# Side-chain changes in a nanobody against a Bacteroides fragilis RNA polymerase alpha-type domain

The surface covered by this nanobody was largely helical, with leucine, isoleucine and tryptophan side chains lying among charged residues and loops. It belonged to a Bacteroides fragilis protein containing a DNA-directed RNA polymerase subunit alpha C-terminal domain. Nothing was measured in the lab: both the structures and the effects of the mutations were computed.

Target sequence: MTLEQADEDIPWLTVKLLSLNLLTELNLETRIKNCLRTLGIITVEDLLRYIKRGGGMRCLSGSRNFGAKSCKTLILELEKIGVMDSDGDSQLFKYIE

Starting nanobody: QVQLVESGGGLVQAGGSLRLSCTASGYIFVILQLAWYRQAPGKERELVAAIEVLDREEYADSVKGRFTISRDNTKNTVSLQMDSLKPEDTAVYYCNAIGLGKNGLKYLQFWGQGTQVTVSS

Co-folded model of the target and the binder:
């Protein structure tokens, strides 16, 4: 039996996760998808960049069609695929300028 | 704390079938990928099949149509059904898991010890 833990980046996984298309890959309501599209957010990378530049996930709730409930829903779907934790933080943010 | 245990390897004649199973003991907070790799003597370890996030499956070209990966999340088990086996499939097969650790801020990779598959001509 061999147990091996890596504490290093996994570059191919990072690229894959950042490239995921939020509009086609996640089970999101059409309202949420449309809001993301209007903000120019297509991929996980786009979303994380928008959040980082806006000072946190709550920057999305300034849209009249995207409230706190939509933010919670989005965080839950992102958590399911290992992109975010329940607080809206992500280790992928370190790759976002 | 996390251990991956493979089973189901063995000796089979060409054209035969085997089913590999891998069970995780312990806890992985979020599983991002479960995969099977193989390594023949003198060769590098290569990906055989993977189940990724969103249940997408990937296969090496050499096994497409013959091998099927599946998982059972209730038992933390990933399986590899191997049909139409060829002598070139002879290798040690390794279970692999990638997931998030306890605090959710670190991606972790786990490997099993491997199970031998030998396909005689």

Residues are numbered sequentially along each chain, not by an antibody scheme. Every mutation was in the nanobody, and each trial was built on and compared with the running best.

## Trial 1: Tyr107 to Ser, Phe110 to Tyr

In CDR3, Tyr107 lay against target Leu13, Leu17 and Gln91 and hydrogen-bonded to the Gly82 backbone, while Phe110 touched target Gln5. The pair was predicted to impair binding. No reliable pose emerged, possibly because serine is too small to replace the ring against those leucines.

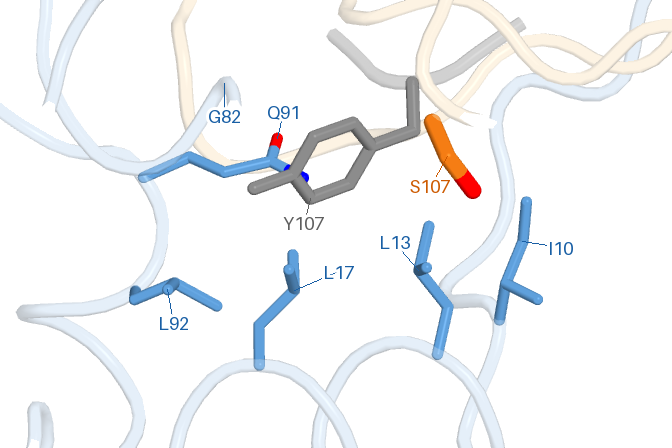
Tyr107 to Ser overlaid on the earlier pose near target Leu13, Leu17 and Gly82, with the old side chain gray, the new one orange and target residues blue. Dashes in these pictures mark polar contacts in a single prediction; the text goes by what most predictions agree on, which may be fewer bonds.

## Trial 2: Leu32 to Met, Leu105 to Arg

Leu32 in CDR1 rested on target Gly82, and Leu105 in CDR3 grazed target Gln91. This variant ranked higher and became the running best. Met32 reached target Leu17 and Ile81 as well as Gly82, whereas Arg105 still only brushed Gln91. Methionine's flexible reach may have helped, outweighing losses such as nanobody Glu52's salt bridge to target Lys16, but neither mutation was tested alone.

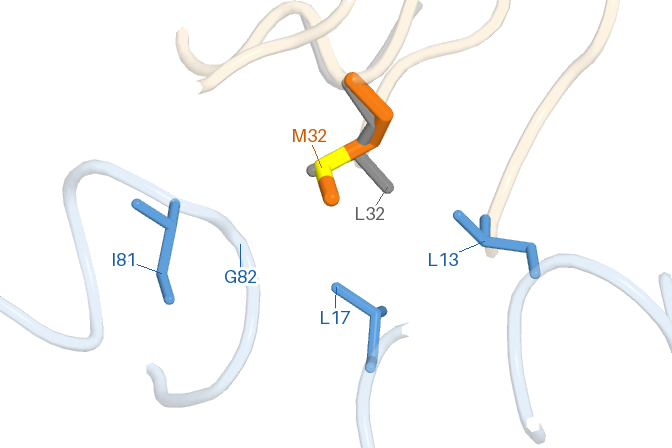
Leu32 to Met beside target Leu13, Leu17, Ile81 and Gly82.

## Trial 3: Lys106 to Glu

Lys106 in CDR3 formed a salt bridge with target Asp7. Reversing its charge was predicted to be deleterious. The complex could not be modelled with confidence, plausibly because an attraction to this acidic stretch had become a repulsion.

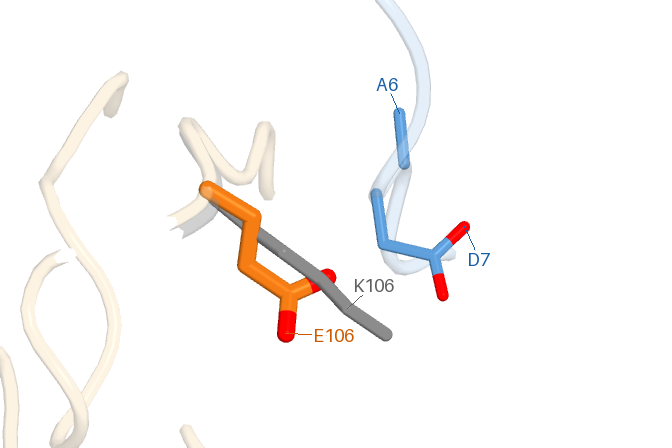
Lys106 to Glu with target Ala6 and Asp7.

## Trial 4: Val30 to Glu

Val30 in CDR1 sat against target Gly82. With glutamate there, the nanobody was predicted to bind far more weakly. No dependable pose was found, and the cost of burying a charge near target Glu79 may explain why.

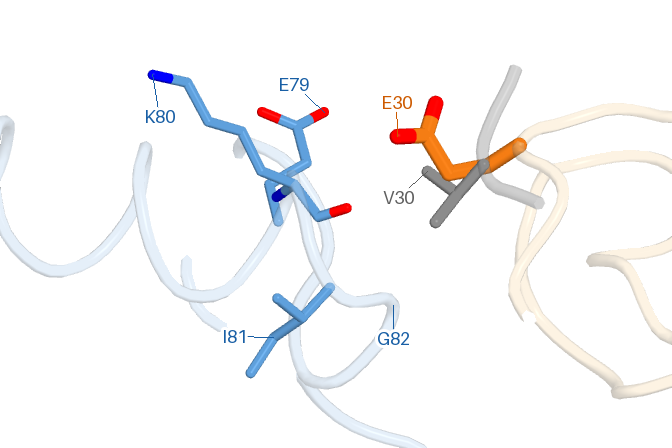
Val30 to Glu with target Glu79, Lys80, Ile81 and Gly82.

## Trial 5: Val30 to Gln, Tyr107 to Phe, Gln109 to Ser

Val30 touched target Gly82, and Gln109 in CDR3 hydrogen-bonded to target Glu8. Tyr107 covered target Leu13 and Leu17, with hydrogen bonds to Gly82 and Gln91. The combination ranked lower. Gln30 bonded to the target's Lys80 backbone, and Ser109 paired backbone to backbone with target Ala6. Phe107 kept the packing and added target Ile10, but lost both hydrogen bonds, one possible cause of the decline.

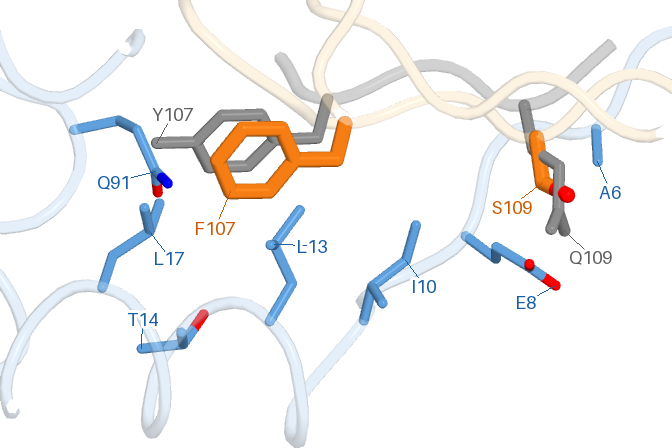
Tyr107 to Phe and Gln109 to Ser near target Ala6, Glu8, Ile10, Leu13 and Leu17.

## Trial 6: Leu100 to Phe, Tyr107 to Asn

Leu100 in CDR3 leaned on target Gly82, the residue whose backbone bonded to Tyr107. These mutations were predicted to diminish binding sharply, and left no credible pose. Asparagine probably could not cover the target's leucines, and Phe100 may also have crowded the site.

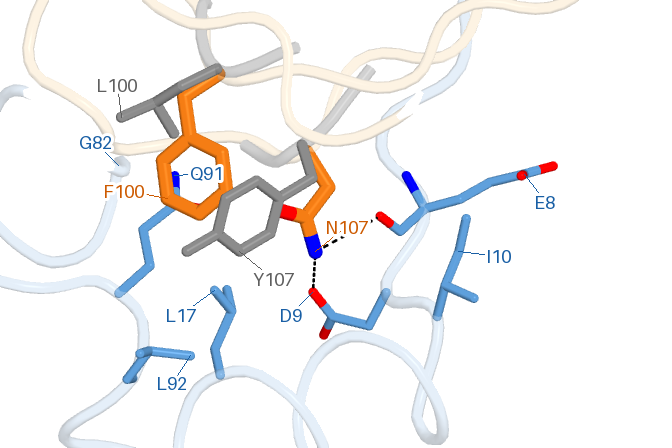
Tyr107 to Asn and Leu100 to Phe near target Ile10, Leu17, Gly82 and Gln91.

## Trial 7: Lys106 to Ile, Tyr107 to Arg, Gln109 to His

The original residues met target Asp7, the Leu13 and Leu17 patch, and Glu8, respectively. The variant ranked far lower. With no trustworthy pose, the cause was uncertain, although it had both removed a salt bridge and put a charge where a ring met nonpolar surface.

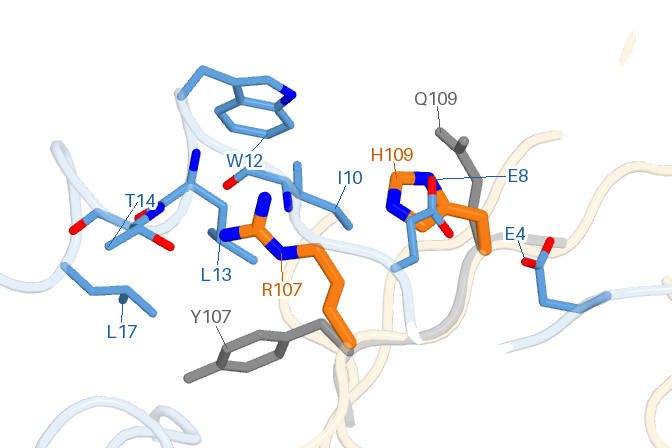
Tyr107 to Arg and Gln109 to His overlaid on the earlier pose near target Glu8, Ile10, Leu13 and Leu17.

## Trial 8: Leu54 to Glu

Leu54 in CDR2 nestled against target Ile81. The mutation was predicted to be strongly deleterious. No convincing pose remained, probably because a carboxylate suited neither nonpolar Ile81 nor the nearby target Glu25.

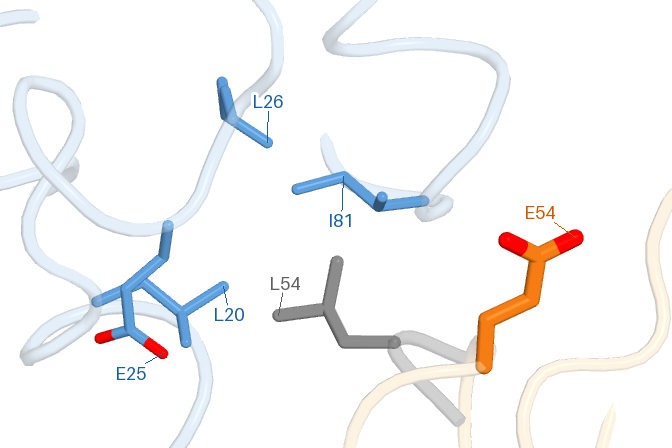
Leu54 to Glu overlaid on the earlier pose among target Leu20, Glu25, Leu26 and Ile81.

## Trial 9: Gln33 to Ser, Gly99 to Val, Leu108 to Glu

Gln33 in CDR1 skimmed target Trp12. In CDR3, Gly99 had no consistent contact and Leu108 brushed target Glu4 and Ala6. Together the mutations were predicted to improve binding, and all were carried forward. Ser33 still only skimmed Trp12, and the other two made no stable contact. Nanobody Glu52 and Glu58 gained salt bridges to target Lys16, so the benefit may have been indirect.

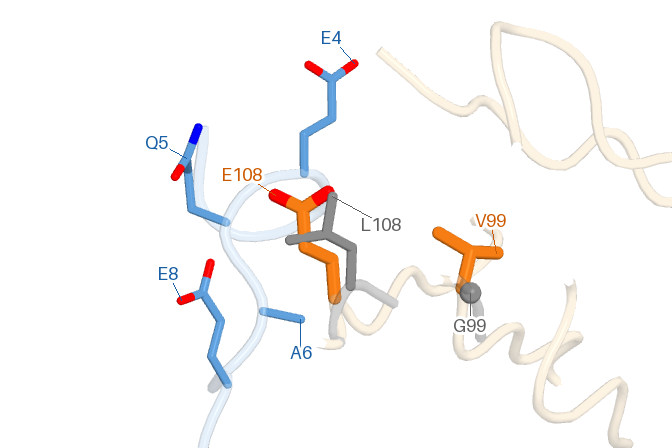
Leu108 to Glu and Gly99 to Val with target Glu4, Gln5, Ala6 and Glu8.

## Trial 10: Val30 to Gln, Lys106 to Glu, Gln109 to Ser

Val30 contacted target Gly82, Lys106 now lay against target Glu8, and Gln109 grazed target Ala6 and Ile10. Much weaker binding was predicted for this set. No reliable pose resulted. Glu106, already unfavorable alone, was a likely contributor.

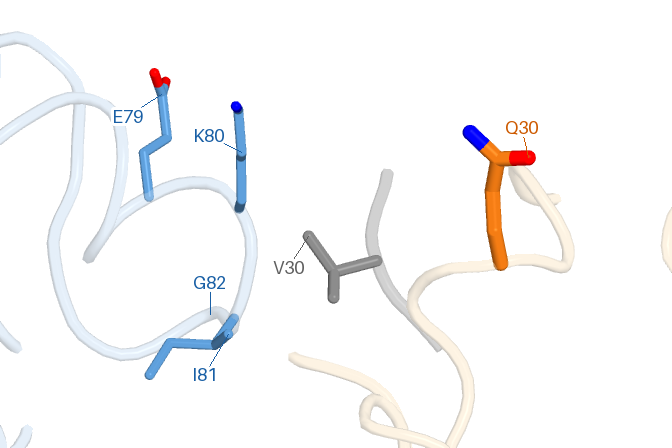
Val30 to Gln overlaid on the earlier pose beside target Glu79, Lys80, Ile81 and Gly82.

## Trial 11: Val30 to Gln, Arg56 to Ile, Tyr107 to Phe

Val30 and Tyr107 both met target Gly82, and Arg56 in CDR2 formed a salt bridge with target Glu25. This design ranked much lower. Gln30 again bonded to the target's Lys80 backbone, Ile56 had no lasting contact, and Phe107 kept its packing without the Gly82 hydrogen bond. Nanobody Phe29 also left target Glu79. The losses may have added up, but none was isolated.

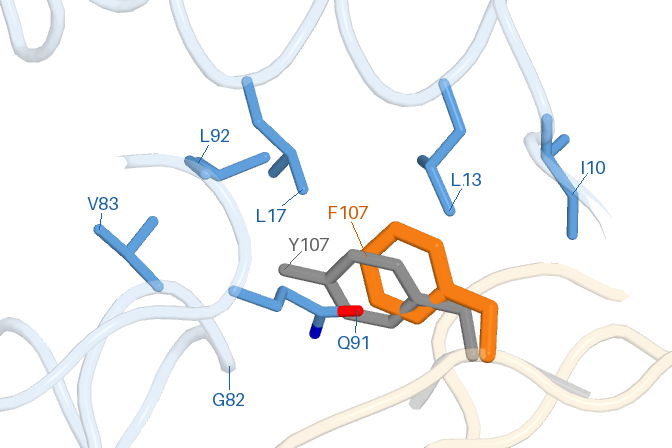
Tyr107 to Phe among target Leu13, Leu17, Gly82 and Gln91.

## Trial 12: Val30 to Met, Glu52 to Ile, Arg56 to Ile

Val30 touched target Gly82, while CDR2 residues Glu52 and Arg56 formed salt bridges with target Lys16 and Glu25, respectively. The three mutations were predicted to boost binding and gave a new running best.

In a shifted pose, Met30 spanned target Lys80, Ile81 and Gly82, Ile52 packed against target Trp12, Leu13 and Lys16, and Ile56 just brushed target Leu20. Nanobody Ser33, Tyr37 and Ala50 also engaged Trp12. Broader nonpolar contact apparently outweighed the lost salt bridges, though the credit belonged to the set.

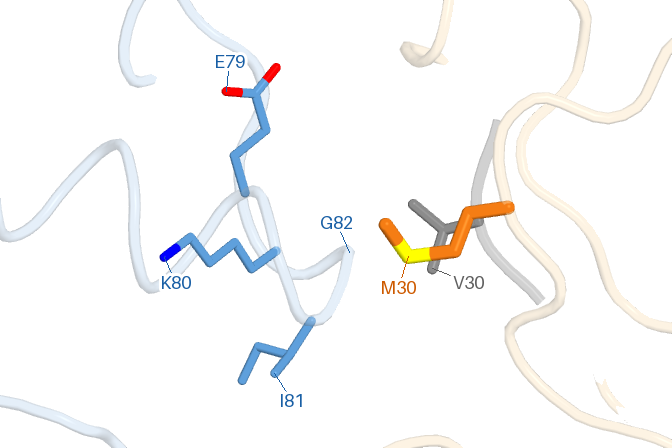
Val30 to Met against target Glu79, Lys80, Ile81 and Gly82.

## Trial 13: Met30 to Tyr

Met30 lay across target Lys80, Ile81 and Gly82. Tyrosine was predicted to bind more weakly. It retained the Ile81 and Gly82 contacts and hydrogen-bonded to the Lys80 backbone, so the contacts did not clearly explain the drop. A rigid ring may have fitted less well.

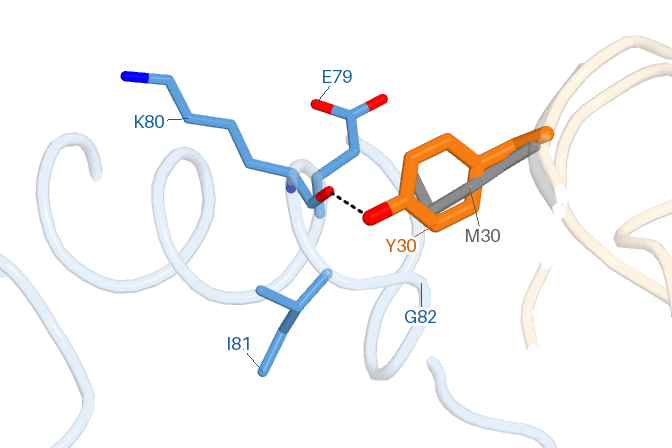
Met30 to Tyr beside target Lys80, Ile81 and Gly82.

## Trial 14: Leu100 to Arg, Tyr107 to Lys

Leu100 rested on target Gly82, and Tyr107 bonded to that backbone while touching target Leu17 and Gln91. The pair was predicted to diminish binding. The nanobody took a different pose, with both new residues forming salt bridges to target Asp89. These apparently did not compensate for the original packing.

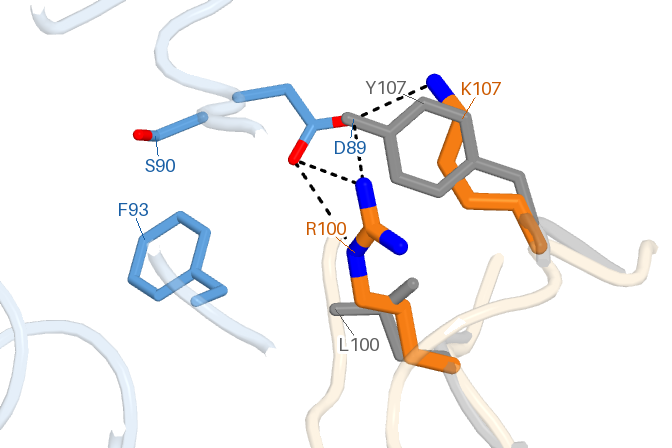
Tyr107 to Lys and Leu100 to Arg near target Asp89, Ser90 and Phe93, with the old binder overlaid on the new pose.

## Trial 15: Leu54 to Phe, Gly104 to Asn, Tyr107 to Phe

Leu54 now contacted target Leu20, Glu25 and Ile81, Gly104 in CDR3 grazed target Asp85, and Tyr107 held its bond to target Gly82. A large loss of binding was predicted. Phe54 kept the same partners, and Asn104 made no steady contact. Phe107 remained packed and gained a backbone hydrogen bond to target Gln91, but lost the Gly82 bond. The missing hydroxyl was again a suspect, although Phe107 was never tested alone.

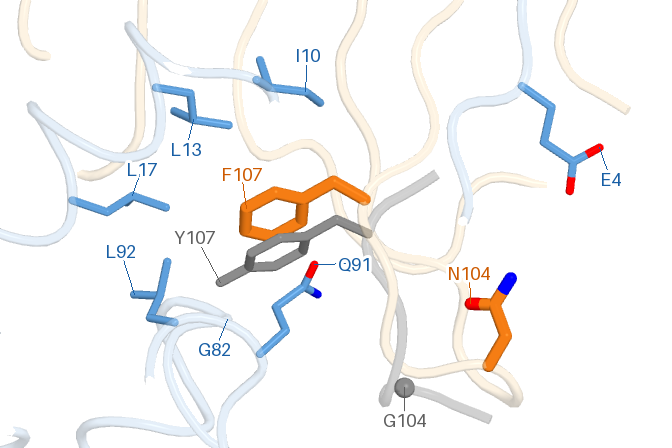
Tyr107 to Phe and Gly104 to Asn near target Leu13, Leu17, Gly82 and Gln91.

## Trial 16: Leu54 to Tyr, Glu108 to Asp

Leu54 sat among target Leu20, Glu25 and Ile81, while Glu108 lay against the like-charged target Glu4. The changes were predicted to impair binding severely. Neither new residue held a contact, and nanobody Ile52, Leu100 and Arg105 also lost interactions. Tyrosine may have been too bulky or polar for leucine's place.

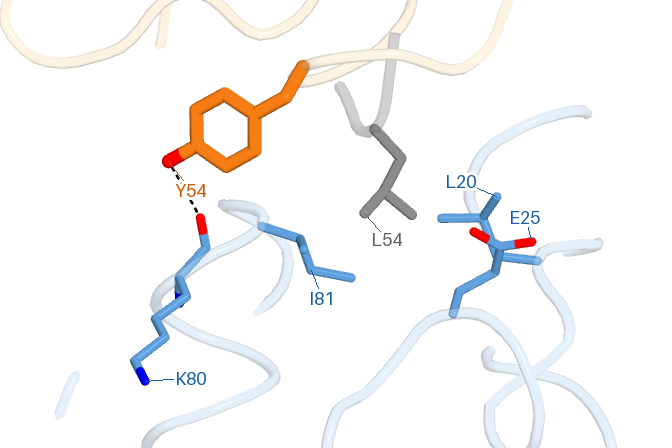
Leu54 to Tyr with target Leu20, Glu25, Lys80 and Ile81.

## Trial 17: Gln109 to Ser

Gln109 only brushed target Gln5. Serine was predicted to be beneficial and was kept. The pose shifted, with Ser109 hydrogen-bonding to target Asp9 and touching Ile10. Nanobody Met32, Arg45 and Glu58 gained contacts with target Leu13, Ala6 and Trp12, respectively, while Ser33 and Tyr37 released Trp12. The shorter side chain probably allowed a closer approach. Its earlier appearances in lower-ranked variants may have reflected the accompanying mutations or the different background.

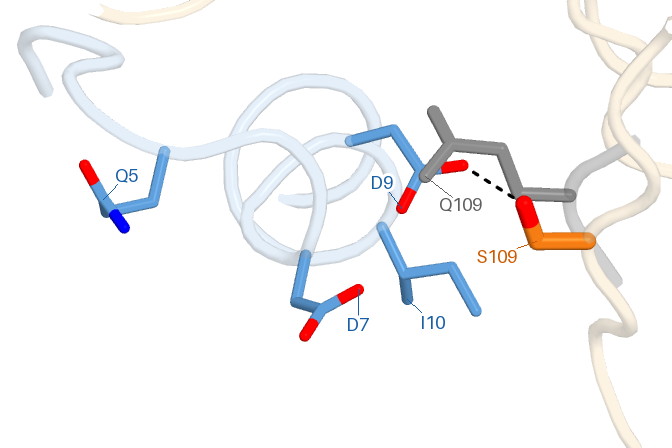
Gln109 to Ser with target Gln5, Asp7, Asp9 and Ile10.

## The overall best design

The trial 17 design, carrying the mutations from trials 2, 9, 12 and 17, ranked far higher than the start and had a confidently predicted interface.

Final nanobody: QVQLVESGGGLVQAGGSLRLSCTASGYIFMIMSLAWYRQAPGKERELVAAIIVLDIEEYADSVKGRFTISRDNTKNTVSLQMDSLKPEDTAVYYCNAIVLGKNGRKYESFWGQGTQVTVSS

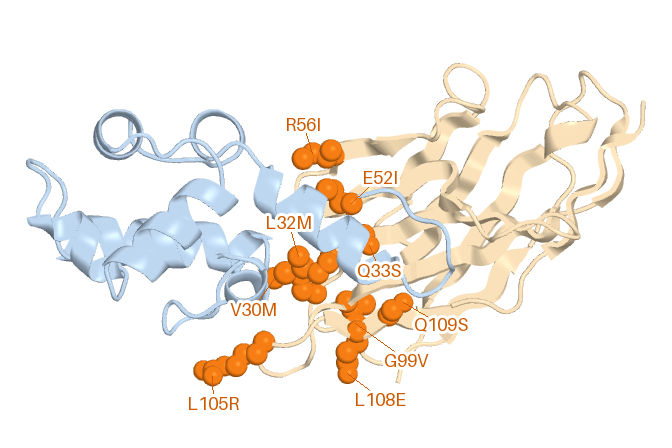
The whole final complex, with the target pale blue, the nanobody pale orange and side chains that differ from the start as orange spheres.

## What this target wants from a binder

The predictions favored nonpolar coverage of target Ile10, Trp12, Leu13, Leu17, Leu20 and the Lys80 to Gly82 stretch. In the nanobody, that meant flexible methionines at 30 and 32, aliphatic Ile52, Leu54, Ile98 and Leu100, and Leu47 against Trp12. Tyr107 combined ring packing with a hydrogen bond to the target's Gly82 backbone, and every variant replacing it ranked lower, though all carried other mutations.

Around that core, the favored model paired nanobody Ser109 and Asn96 with target Asp9, Glu58 with target Lys16, and Arg105 with target Asp85 and Asp87.

Single mutations argued against glutamate at nanobody positions 30, 54 and 106, and against tyrosine at 30. Combinations suggested also avoiding aromatic rings at 54, and trading the packing at 100 and 107 for salt bridges.